Mutations at the interface of a nanobody with a TIGR03067 domain-containing protein

The target is a TIGR03067 domain-containing protein from Hyphomicrobiales, possibly a single domain of it: MKYAAFIAALLIAAPAAAQEIPSLLGTWKGASDGLGKQDGWVTGPVTLVVTEQRGRSFKARITYASPKGGEQNEDLVGTLAPDGASIYLAGDDGIHIAALKGGILDACYLEPGDNDGLAVCSRLQKQP

The binder is a nanobody (VHH), which starts as: QVQLQESGGGLVQPGGSLRLSCAASGSTRIFDIMGWYRQDPGKGRELVALIYDDGDTKYAGSVKGRFTISRDNAKNTVYLEMSSLKPEDTAVYYCNALGYTKLGFKFEFWGQGTQVTVSS

Co-folded model of the target and the binder:
Amino acid sequence: MKYAAFIAALLIAAPAAAQEIPSLLGTWKGASDGLGKQDGWVTGPVTLVVTEQRGRSFKARITYASPKGGEQNEDLVGTLAPDGASIYLAGDDGIHIAALKGGILDACYLEPGDNDGLAVCSRLQKQP
Amino acid sequence: QVQLQESGGGLVQPGGSLRLSCAASGSTRIFDIMGWYRQDPGKGRELVALIYDDGDTKYAGSVKGRFTISRDNAKNTVYLEMSSLKPEDTAVYYCNALGYTKLGFKFEFWGQGTQVTVSS
């Protein structure tokens, strides 16, 4: 008669170490590409500036060139999820879903709308 | 899918006139900028005229006073009225439509081109 001893491996979950909240402050840049329901394939540079951060919450703005020249921008509010990597931003017309990994911010912008929709992704690098 | 279709090209004598048209299909969007470019074989495309959605226009110096760009937003169509045509206006003319999303992401379309030949 074989007796199988079950060794229950004690998975001692270390107490969840308080995750350091990374600083997102600064300028993030990259190229983008995406698809609009009515606009078709889109491209363009993305400049995201994080201007203020208090814990996991932060203020940012996106900046871009207007068709006739000059700089335009939109203010965003954002938050870093408790996992320390997932980032969510809200703007006037859409949301940004992002992930921070290895100093790289991968972000996708989603804009719903009447008879249209837009999804655009960028890989952003923090500027010096 | 957006497509730009030019028409109205052809052979004309110096001093003659042509009207180019370009209709955009596959979208109801009003483009921020529509325009005409032209190209000789083996050269880059050069700007001829632009028209913004508010009606503002820009012209290359070589065509100012002779060419008029206009647009009909209801038909999603841009026009180029060409008068006092010269042999140096001979080129393939391309329609261009350029738009920007709310956050400045660019989308751009080109037509296939229409030949304009100014020759005796």
């Amino acid at each position: 008669m074989k007796y199988a001893a079950f060794i229950a491996a004690l998975l001692i979950a270390a107490p969840a170490a308080a995750q350091e909240i990374p600083s997102l402050l600064g300028t993030w840049k990259g190229a983008s590409d995406g698809l609009g329901k009515q606009d078709g394939w889109v491209t363009g540079p993305v400049t995201l500036v994080v201007t203020e951060q208090r814990g996991r919450s932060f203020k940012a703005r996106i900046t871009y060139a207007s068709p006739k020249g000059g700089e335009q921008n939109e203010d965003l509010v954002g938050t870093l999820a408790p996992d320390g990597a997932s980032i969510y931003l809200a703007g006037d017309d859409g949301i940004h879903i992002a992930a921070l990994k290895g100093g790289i911010l991968d972000a996708c912008y989603l804009e719903p709308g009447d008879n249209d929709g837009l999804a655009v992704c960028s890989r952003l690098q923090k500027q010096p | 899918q957006v497509q730009l279709q030019e028409s109205g090209g052809g052979l004309v004598q110096p001093g003659g006139s042509l009207r180019l048209s370009c209709a955009a299909s596959g979208s109801t969007r009003i483009f921020d900028i529509m325009g005409w470019y032209r190209q000789d074989p083996g050269k880059g495309r050069e700007l001829v005229a632009l028209i913004y959605d508010d009606g503002d226009t820009k012209y290359a110096g070589s065509v100012k006073g002779r060419f008029t760009i206009s647009r009909d937003n209801a038909k999603n169509t841009v026009y180029l009225e060409m008068s006092s045509l010269k042999p140096e206006d001979t080129a393939v003319y391309y329609c261009n439509a350029l738009g920007y999303t709310k956050l400045g992401f660019k989308f751009e379309f080109w037509g296939q081109g229409t030949q304009v030949t100014v020759s005796s």

Nothing here is measured: the structures and all effects on binding are a model's predictions. Residues are numbered sequentially along each chain, without an antibody numbering scheme.

The site consists of strands bearing the target's Val42, Thr43, Val46, Ile62, Tyr64, Tyr109, Leu118 and Val120, with acidic Glu74 and Glu111 among them. Loops contribute Gln38, Asp39, Pro67, Lys68 and Asp116. The nanobody's CDR3 lies against the strands, CDR1 reaches Asp39 and Pro67, and CDR2 meets Lys68. Each candidate is compared with the parent sequence, the best design up to that point. All mutations are in the nanobody.

1. Tyr100Arg and Leu103Asn, both in CDR3, give a candidate that ranks far worse and has no reliable pose. In the parent sequence, Tyr100 rests on the target's Pro67, while Leu103 sits among its Ile62, Tyr64, Glu74 and Tyr109. Polar replacements probably suit these largely nonpolar surfaces poorly, although their effects cannot be separated.

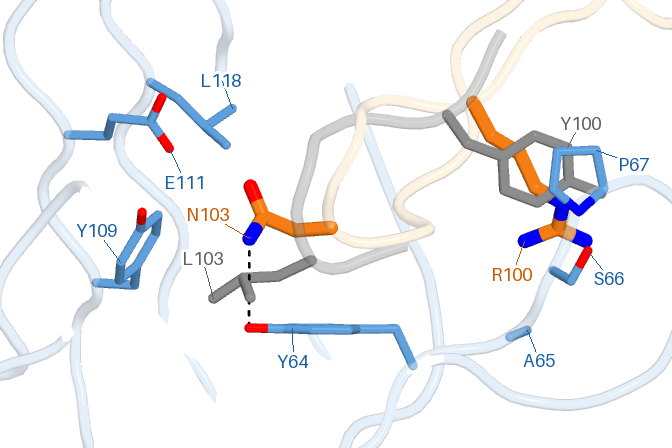
Leu103Asn and Tyr100Arg near the target's Tyr64, Pro67 and Tyr109, with old side chains gray, new ones orange and target residues blue. The close-ups each come from a single predicted structure, whose polar contacts are dashed; some don't hold up in repeat predictions, and the text doesn't count them.

2. With Ile33Tyr in CDR1, Asp56Trp in CDR2 and Lys102Met in CDR3, the candidate ranks far worse. The parent's Ile33 only grazes the target's Pro67, but Asp56 forms a salt bridge with Lys68, and Lys102 with Asp93 and Glu111. The mutations remove both charges and add bulk; with no dependable pose, the decisive change is unknown.

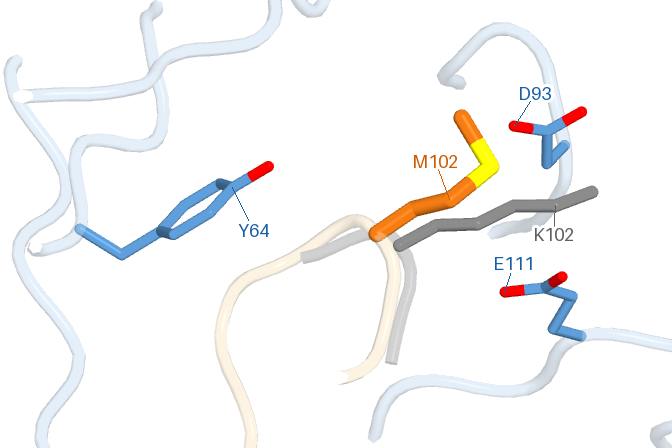
Lys102Met beside the target's Tyr64, Asp93 and Glu111.

3. Ser27Pro in CDR1, Tyr52Ile in CDR2 and Tyr100Leu in CDR3 together rank far worse, and the binder cannot be placed with confidence. Ser27 scarcely reaches the target's Gln38, whereas Tyr52 lies against Lys68 and Tyr100 against Pro67. Branched side chains may substitute badly for these flat rings, and proline may also constrain CDR1.

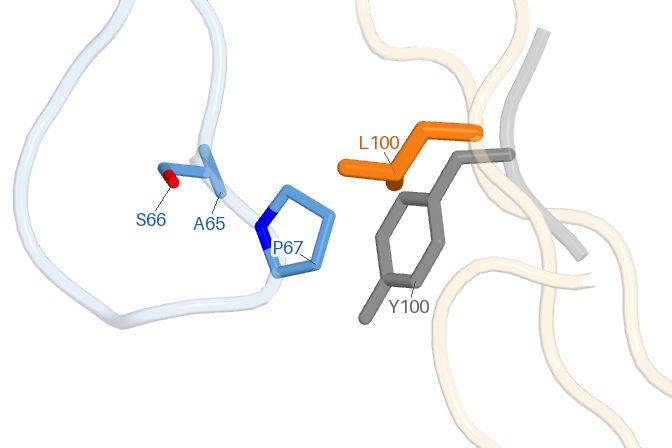
Tyr100Leu with the target's Ala65, Ser66 and Pro67.

4. Thr101Ser and Lys106Thr in CDR3 produce a candidate that ranks better. Thr101 lay against the target's Leu118; serine instead hydrogen bonds to Asp39. Thr106 keeps the backbone pairing with the target's Thr43 and adds a hydrogen bond to that residue's backbone. Nearby, Tyr100 gains contact with Ser66, Phe105 with Thr43 and Lys102 with Glu111, though Lys102 loses its backbone hydrogen bond to Tyr64. Short hydroxyl side chains plausibly help seat the loop. Both mutations enter the parent sequence.

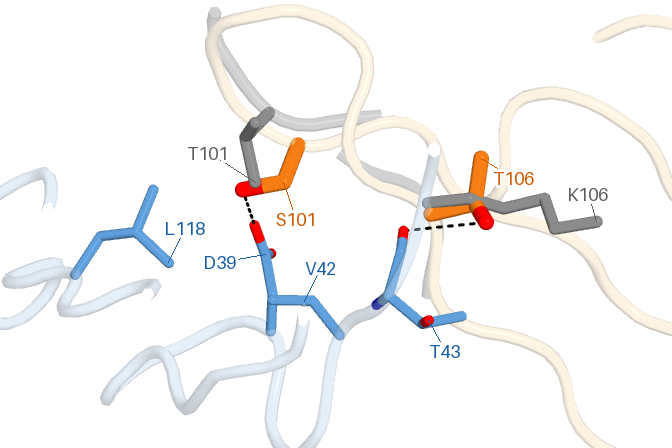
Lys106Thr and Thr101Ser with the target's Asp39, Val42, Thr43 and Leu118.

5. The reversion Ser101Thr, combined with Lys102Phe in CDR3, ranks far worse and yields no trustworthy pose. In the parent, Ser101 hydrogen bonds to the target's Asp39, and Lys102 pairs with Asp93 while lying against Glu111 and Leu118. Threonine was accommodated in the starting design, so the difficulty may depend on its neighbours.

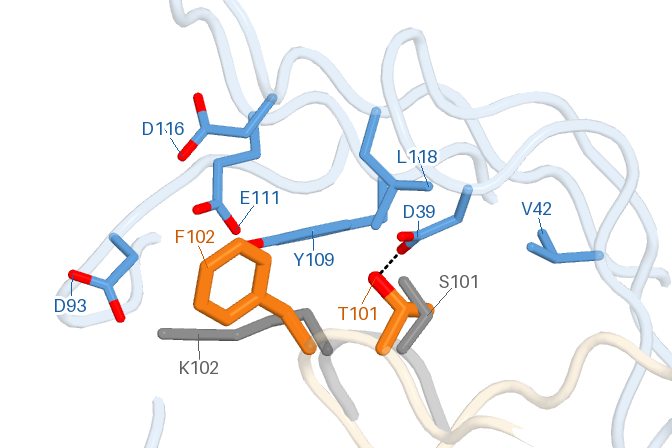
Lys102Phe and Ser101Thr near the target's Asp39, Asp93, Glu111 and Leu118.

6. A candidate carrying Ile33Val in CDR1, Tyr52Arg in CDR2 and Gly104Leu in CDR3 ranks far worse. Its pose is unresolved. Ile33 and Gly104 have only marginal contacts, the latter with the target's Tyr64 and Ala65, but leucine could crowd or reshape the loop. Arginine at 52 would also bring a positive charge to the target's Lys68.

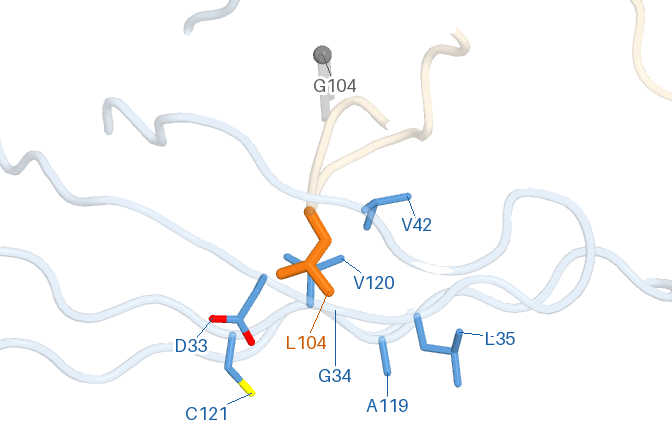
Gly104Leu, overlaid on the earlier design's pose, with the target's Leu35, Val42 and Val120.

7. Thr28Ala in CDR1 and Phe105Leu in CDR3 leave the ranking about the same. Position 28 gives up a faint contact with the target's Gln38. Leu105 retains Val42, Thr43 and Val120 and reaches Gly44, but loses Ser32 and Val46, while Leu103 loses Glu74. This valine-rich patch appears to accept an aliphatic side chain as well as a ring. The parent sequence is kept.

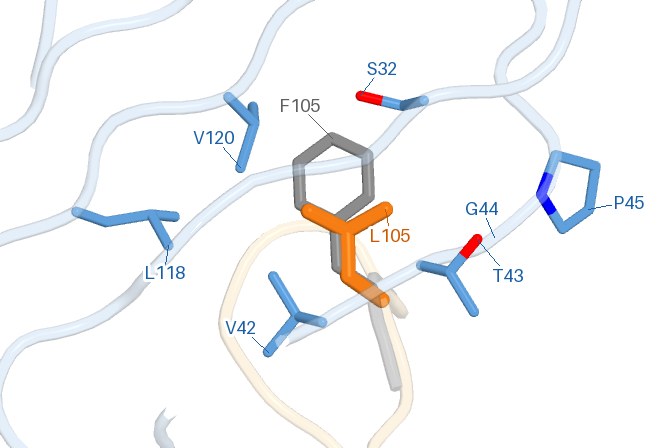
Phe105Leu against the target's Val42, Thr43, Gly44 and Val120.

8. When Tyr52Arg is paired with Asp56Glu in CDR2, the candidate ranks far worse and lacks a credible pose. Both parental residues lie against the target's Lys68, with Asp56 forming a salt bridge. Glutamate preserves the charge, which makes repulsion from arginine a reasonable suspect, although the longer acid may also fit badly.

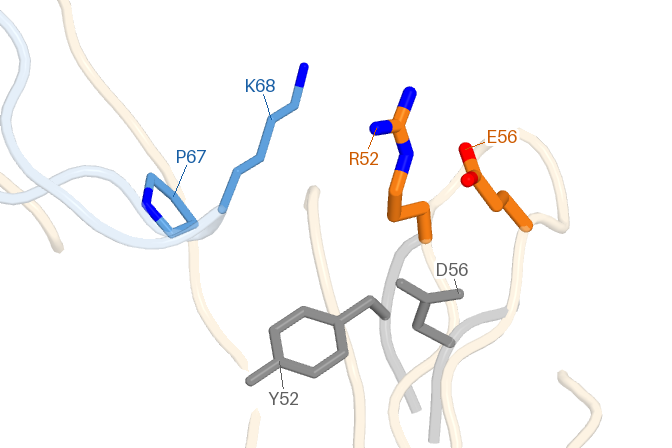
Tyr52Arg and Asp56Glu with the target's Pro67 and Lys68.

9. Tyr100Phe with Ser101His, in CDR3, ranks worse. Phe100 still covers the target's Ser66 and Pro67 and adds Ala65. His101 trades the hydrogen bond to Asp39 for one to Glu111 and touches Leu118. Lys102 shifts from Glu111 to Tyr64 and Glu74, both of which Leu103 loses, and Ser27 gains a hydrogen bond to Gln38. The new contacts apparently fail to compensate for this rearrangement of the loop.

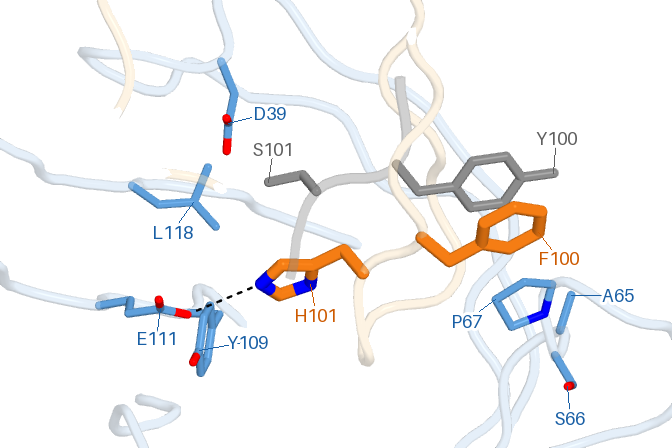
Tyr100Phe and Ser101His near the target's Asp39, Pro67, Glu111 and Leu118.

10. Ile33Thr in CDR1, with Tyr100Leu and Gly104Asn in CDR3, ranks far worse; no convincing complex emerges. The candidate removes the ring that covers the target's Ser66 and Pro67 and alters two residues at the margin of contact. Leucine at 100 and replacement of Gly104 have each accompanied a large drop before, but neither is isolated.

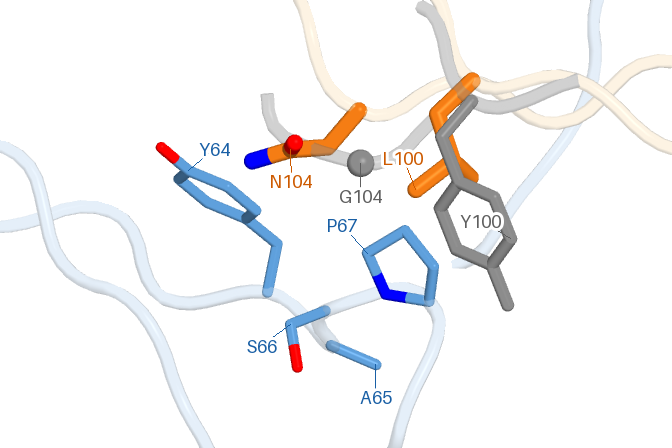
Tyr100Leu and Gly104Asn, overlaid on the earlier design's pose, with the target's Tyr64, Ala65, Ser66 and Pro67.

11. The CDR3 pair Tyr100Trp and Thr106Ser ranks far worse, with an uncertain pose. Serine could in principle keep Thr106's hydrogen bonds to the target's Thr43, though it favors strand geometry less. Tryptophan may be too large for the place on Ser66 and Pro67. The parent's contacts do not readily explain so large a loss.

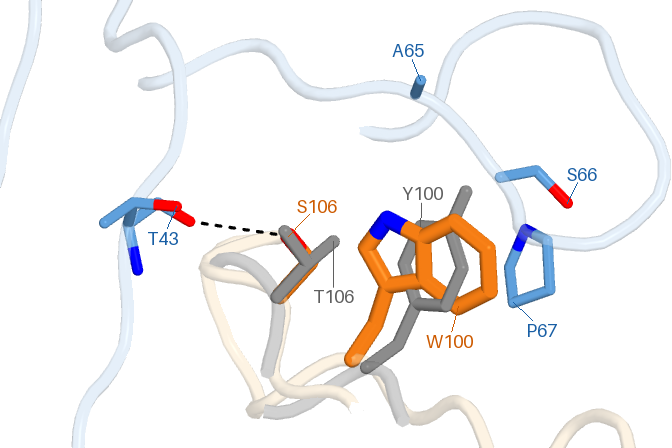
Thr106Ser and Tyr100Trp with the target's Thr43, Ser66 and Pro67.

12. Arg29Ala in CDR1 and Asp56Asn in CDR2 make the candidate rank far worse, leaving it without a secure placement. Arg29 normally forms a salt bridge with the target's Asp39, and Asp56 with Lys68. Both residues become neutral, which suggests that charge pairing with the target's loops helps orient the nanobody.

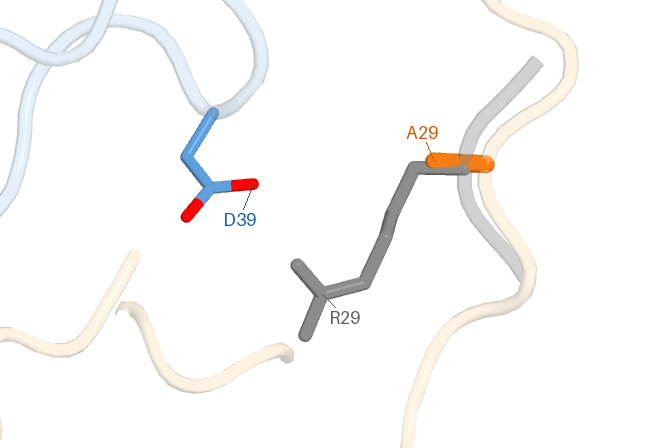
Arg29Ala, overlaid on the earlier design's pose, beside the target's Asp39.

13. Introducing Ser27Tyr in CDR1, Asp56Phe in CDR2 and Ser101Phe in CDR3 gives a far worse ranking and no reliable pose. Ser27 has no persistent contact to lose. The phenylalanines, however, can reproduce neither Asp56's salt bridge to the target's Lys68 nor Ser101's hydrogen bond to Asp39, and their bulk may interfere.

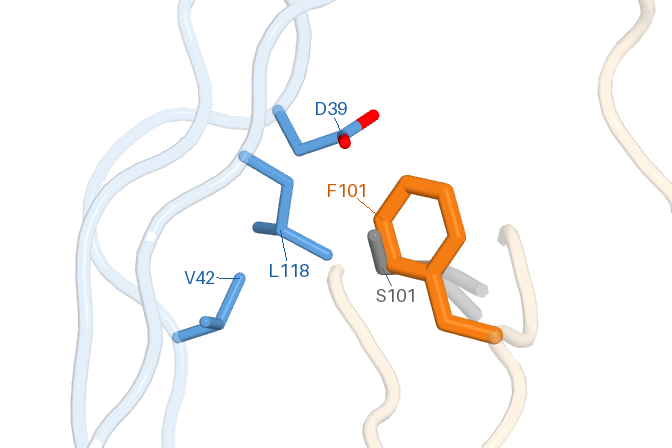
Ser101Phe near the target's Asp39, Val42 and Leu118.

14. With Ser27Ala in CDR1 and Lys102Phe and Phe109His in CDR3, the candidate ranks better. Phe102 gives up the salt bridge to the target's Asp93, keeps contact with Glu111 and Leu118, and reaches Asp116. Positions 27 and 109 have no lasting target contact before or after, but Thr28 gains a hydrogen bond to the backbone of Gln38. Ring packing may make up for the lost charge pair. Since Lys102Phe also appears in candidate 5, its effect seems to depend on context, perhaps on Ser101, and it cannot take sole credit. All three mutations join the parent sequence.

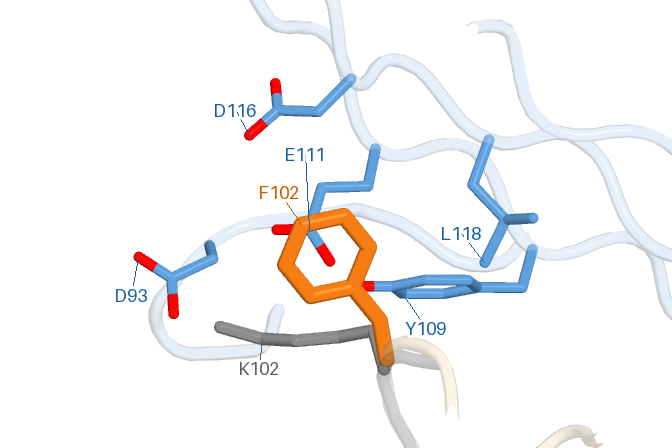
Lys102Phe among the target's Asp93, Glu111, Asp116 and Leu118.

15. Phe102His, Leu103His and Phe107Lys, all in CDR3, rank far worse together, and the pose becomes unreliable. The parent's Phe102 covers the target's Leu118, Leu103 nestles against Ile62, Tyr64 and Tyr109, and Phe107 rests on Val42 and Asp39. More polar side chains probably weaken this packing, despite the acidic residues nearby.

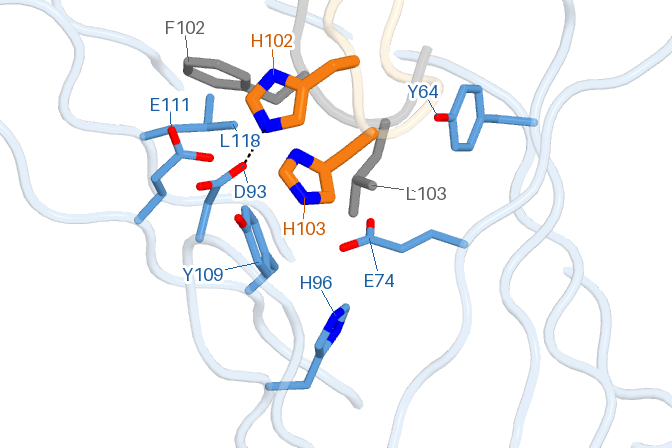
Leu103His and Phe102His near the target's Tyr64, Tyr109, Glu111 and Leu118.

16. Combining Tyr52Asp in CDR2 with Phe107Lys in CDR3 ranks far worse. No confident placement is found, although each new charge is opposite to a target neighbour, Lys68 and Asp39 respectively. Both mutations remove a ring that packs against the target, and potential salt bridges seem an inadequate substitute.

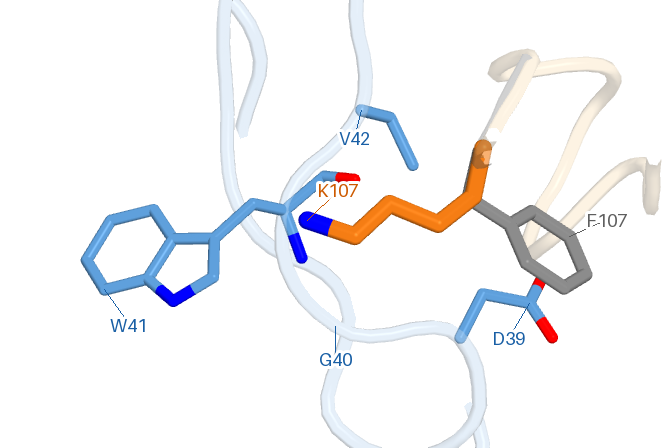
Phe107Lys, overlaid on the earlier design's pose, with the target's Asp39, Trp41 and Val42.

17. Tyr100Ser, Gly104Pro and Phe105Tyr in CDR3 give a candidate that ranks far worse, with no settled pose. Serine cannot cover the target's Ser66 and Pro67 as tyrosine does, proline restricts the backbone beside Tyr64 and Ala65, and Tyr105 brings a hydroxyl to the patch of Val42, Val46, Leu118 and Val120. Any of these could contribute.

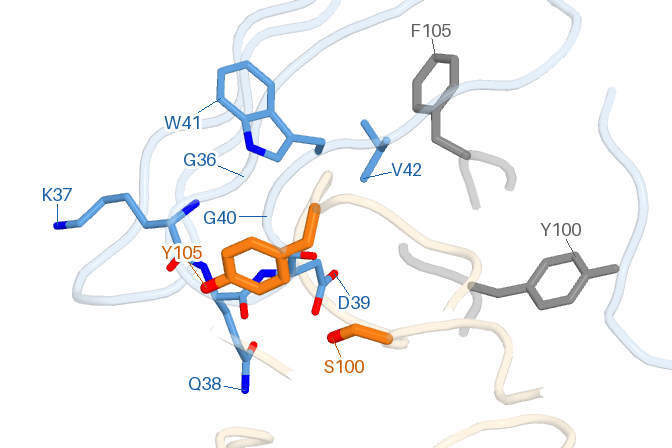
Phe105Tyr and Tyr100Ser, overlaid on the earlier design's pose, with the target's Gln38, Asp39, Trp41 and Val42.

The best design is candidate 14, which carries Ser27Ala, Thr101Ser, Lys102Phe, Lys106Thr and Phe109His. It ranks far better than the starting design, and its predicted interface is moderately confident.

Its sequence is: QVQLQESGGGLVQPGGSLRLSCAASGATRIFDIMGWYRQDPGKGRELVALIYDDGDTKYAGSVKGRFTISRDNAKNTVYLEMSSLKPEDTAVYYCNALGYSFLGFTFEHWGQGTQVTVSS

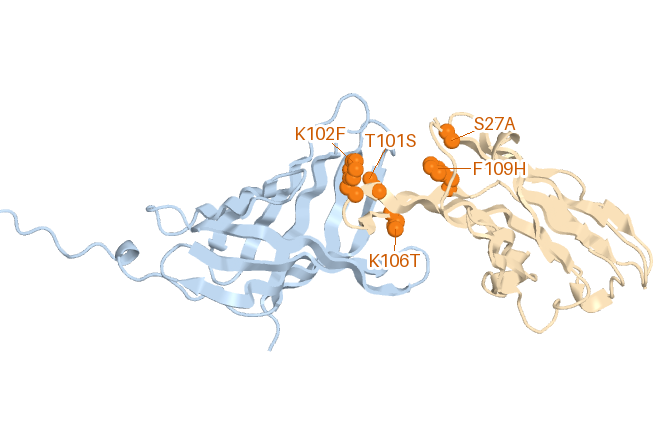
The final complex, with the target pale blue, the binder pale orange and side chains that differ from the start as orange spheres.

For this target, the predictions favor a CDR3 that lays hydrophobic side chains across the strands: leucine at 103 against the target's Ile62, Tyr64 and Tyr109, phenylalanine or leucine at 105 on Val42 and Val120, and phenylalanine at 107 on Val42. Tyrosine at 100 covers Pro67, and phenylalanine at 102 suits Leu118 in the final context. Between them, small hydroxyl residues supply hydrogen bonds, Ser101 to the target's Asp39 and Thr106 to the backbone of Thr43. Around this core, the predictions favor keeping Arg29 opposite the target's Asp39, and Tyr52, Asp54 and Asp56 around its Lys68.

They disfavor polar replacements at 103 and 107, bulky residues at 101, loss of the flanking salt bridges, and substitution of Tyr52, Tyr100 or Gly104. Every candidate carries several mutations, so these preferences for individual positions remain inferences.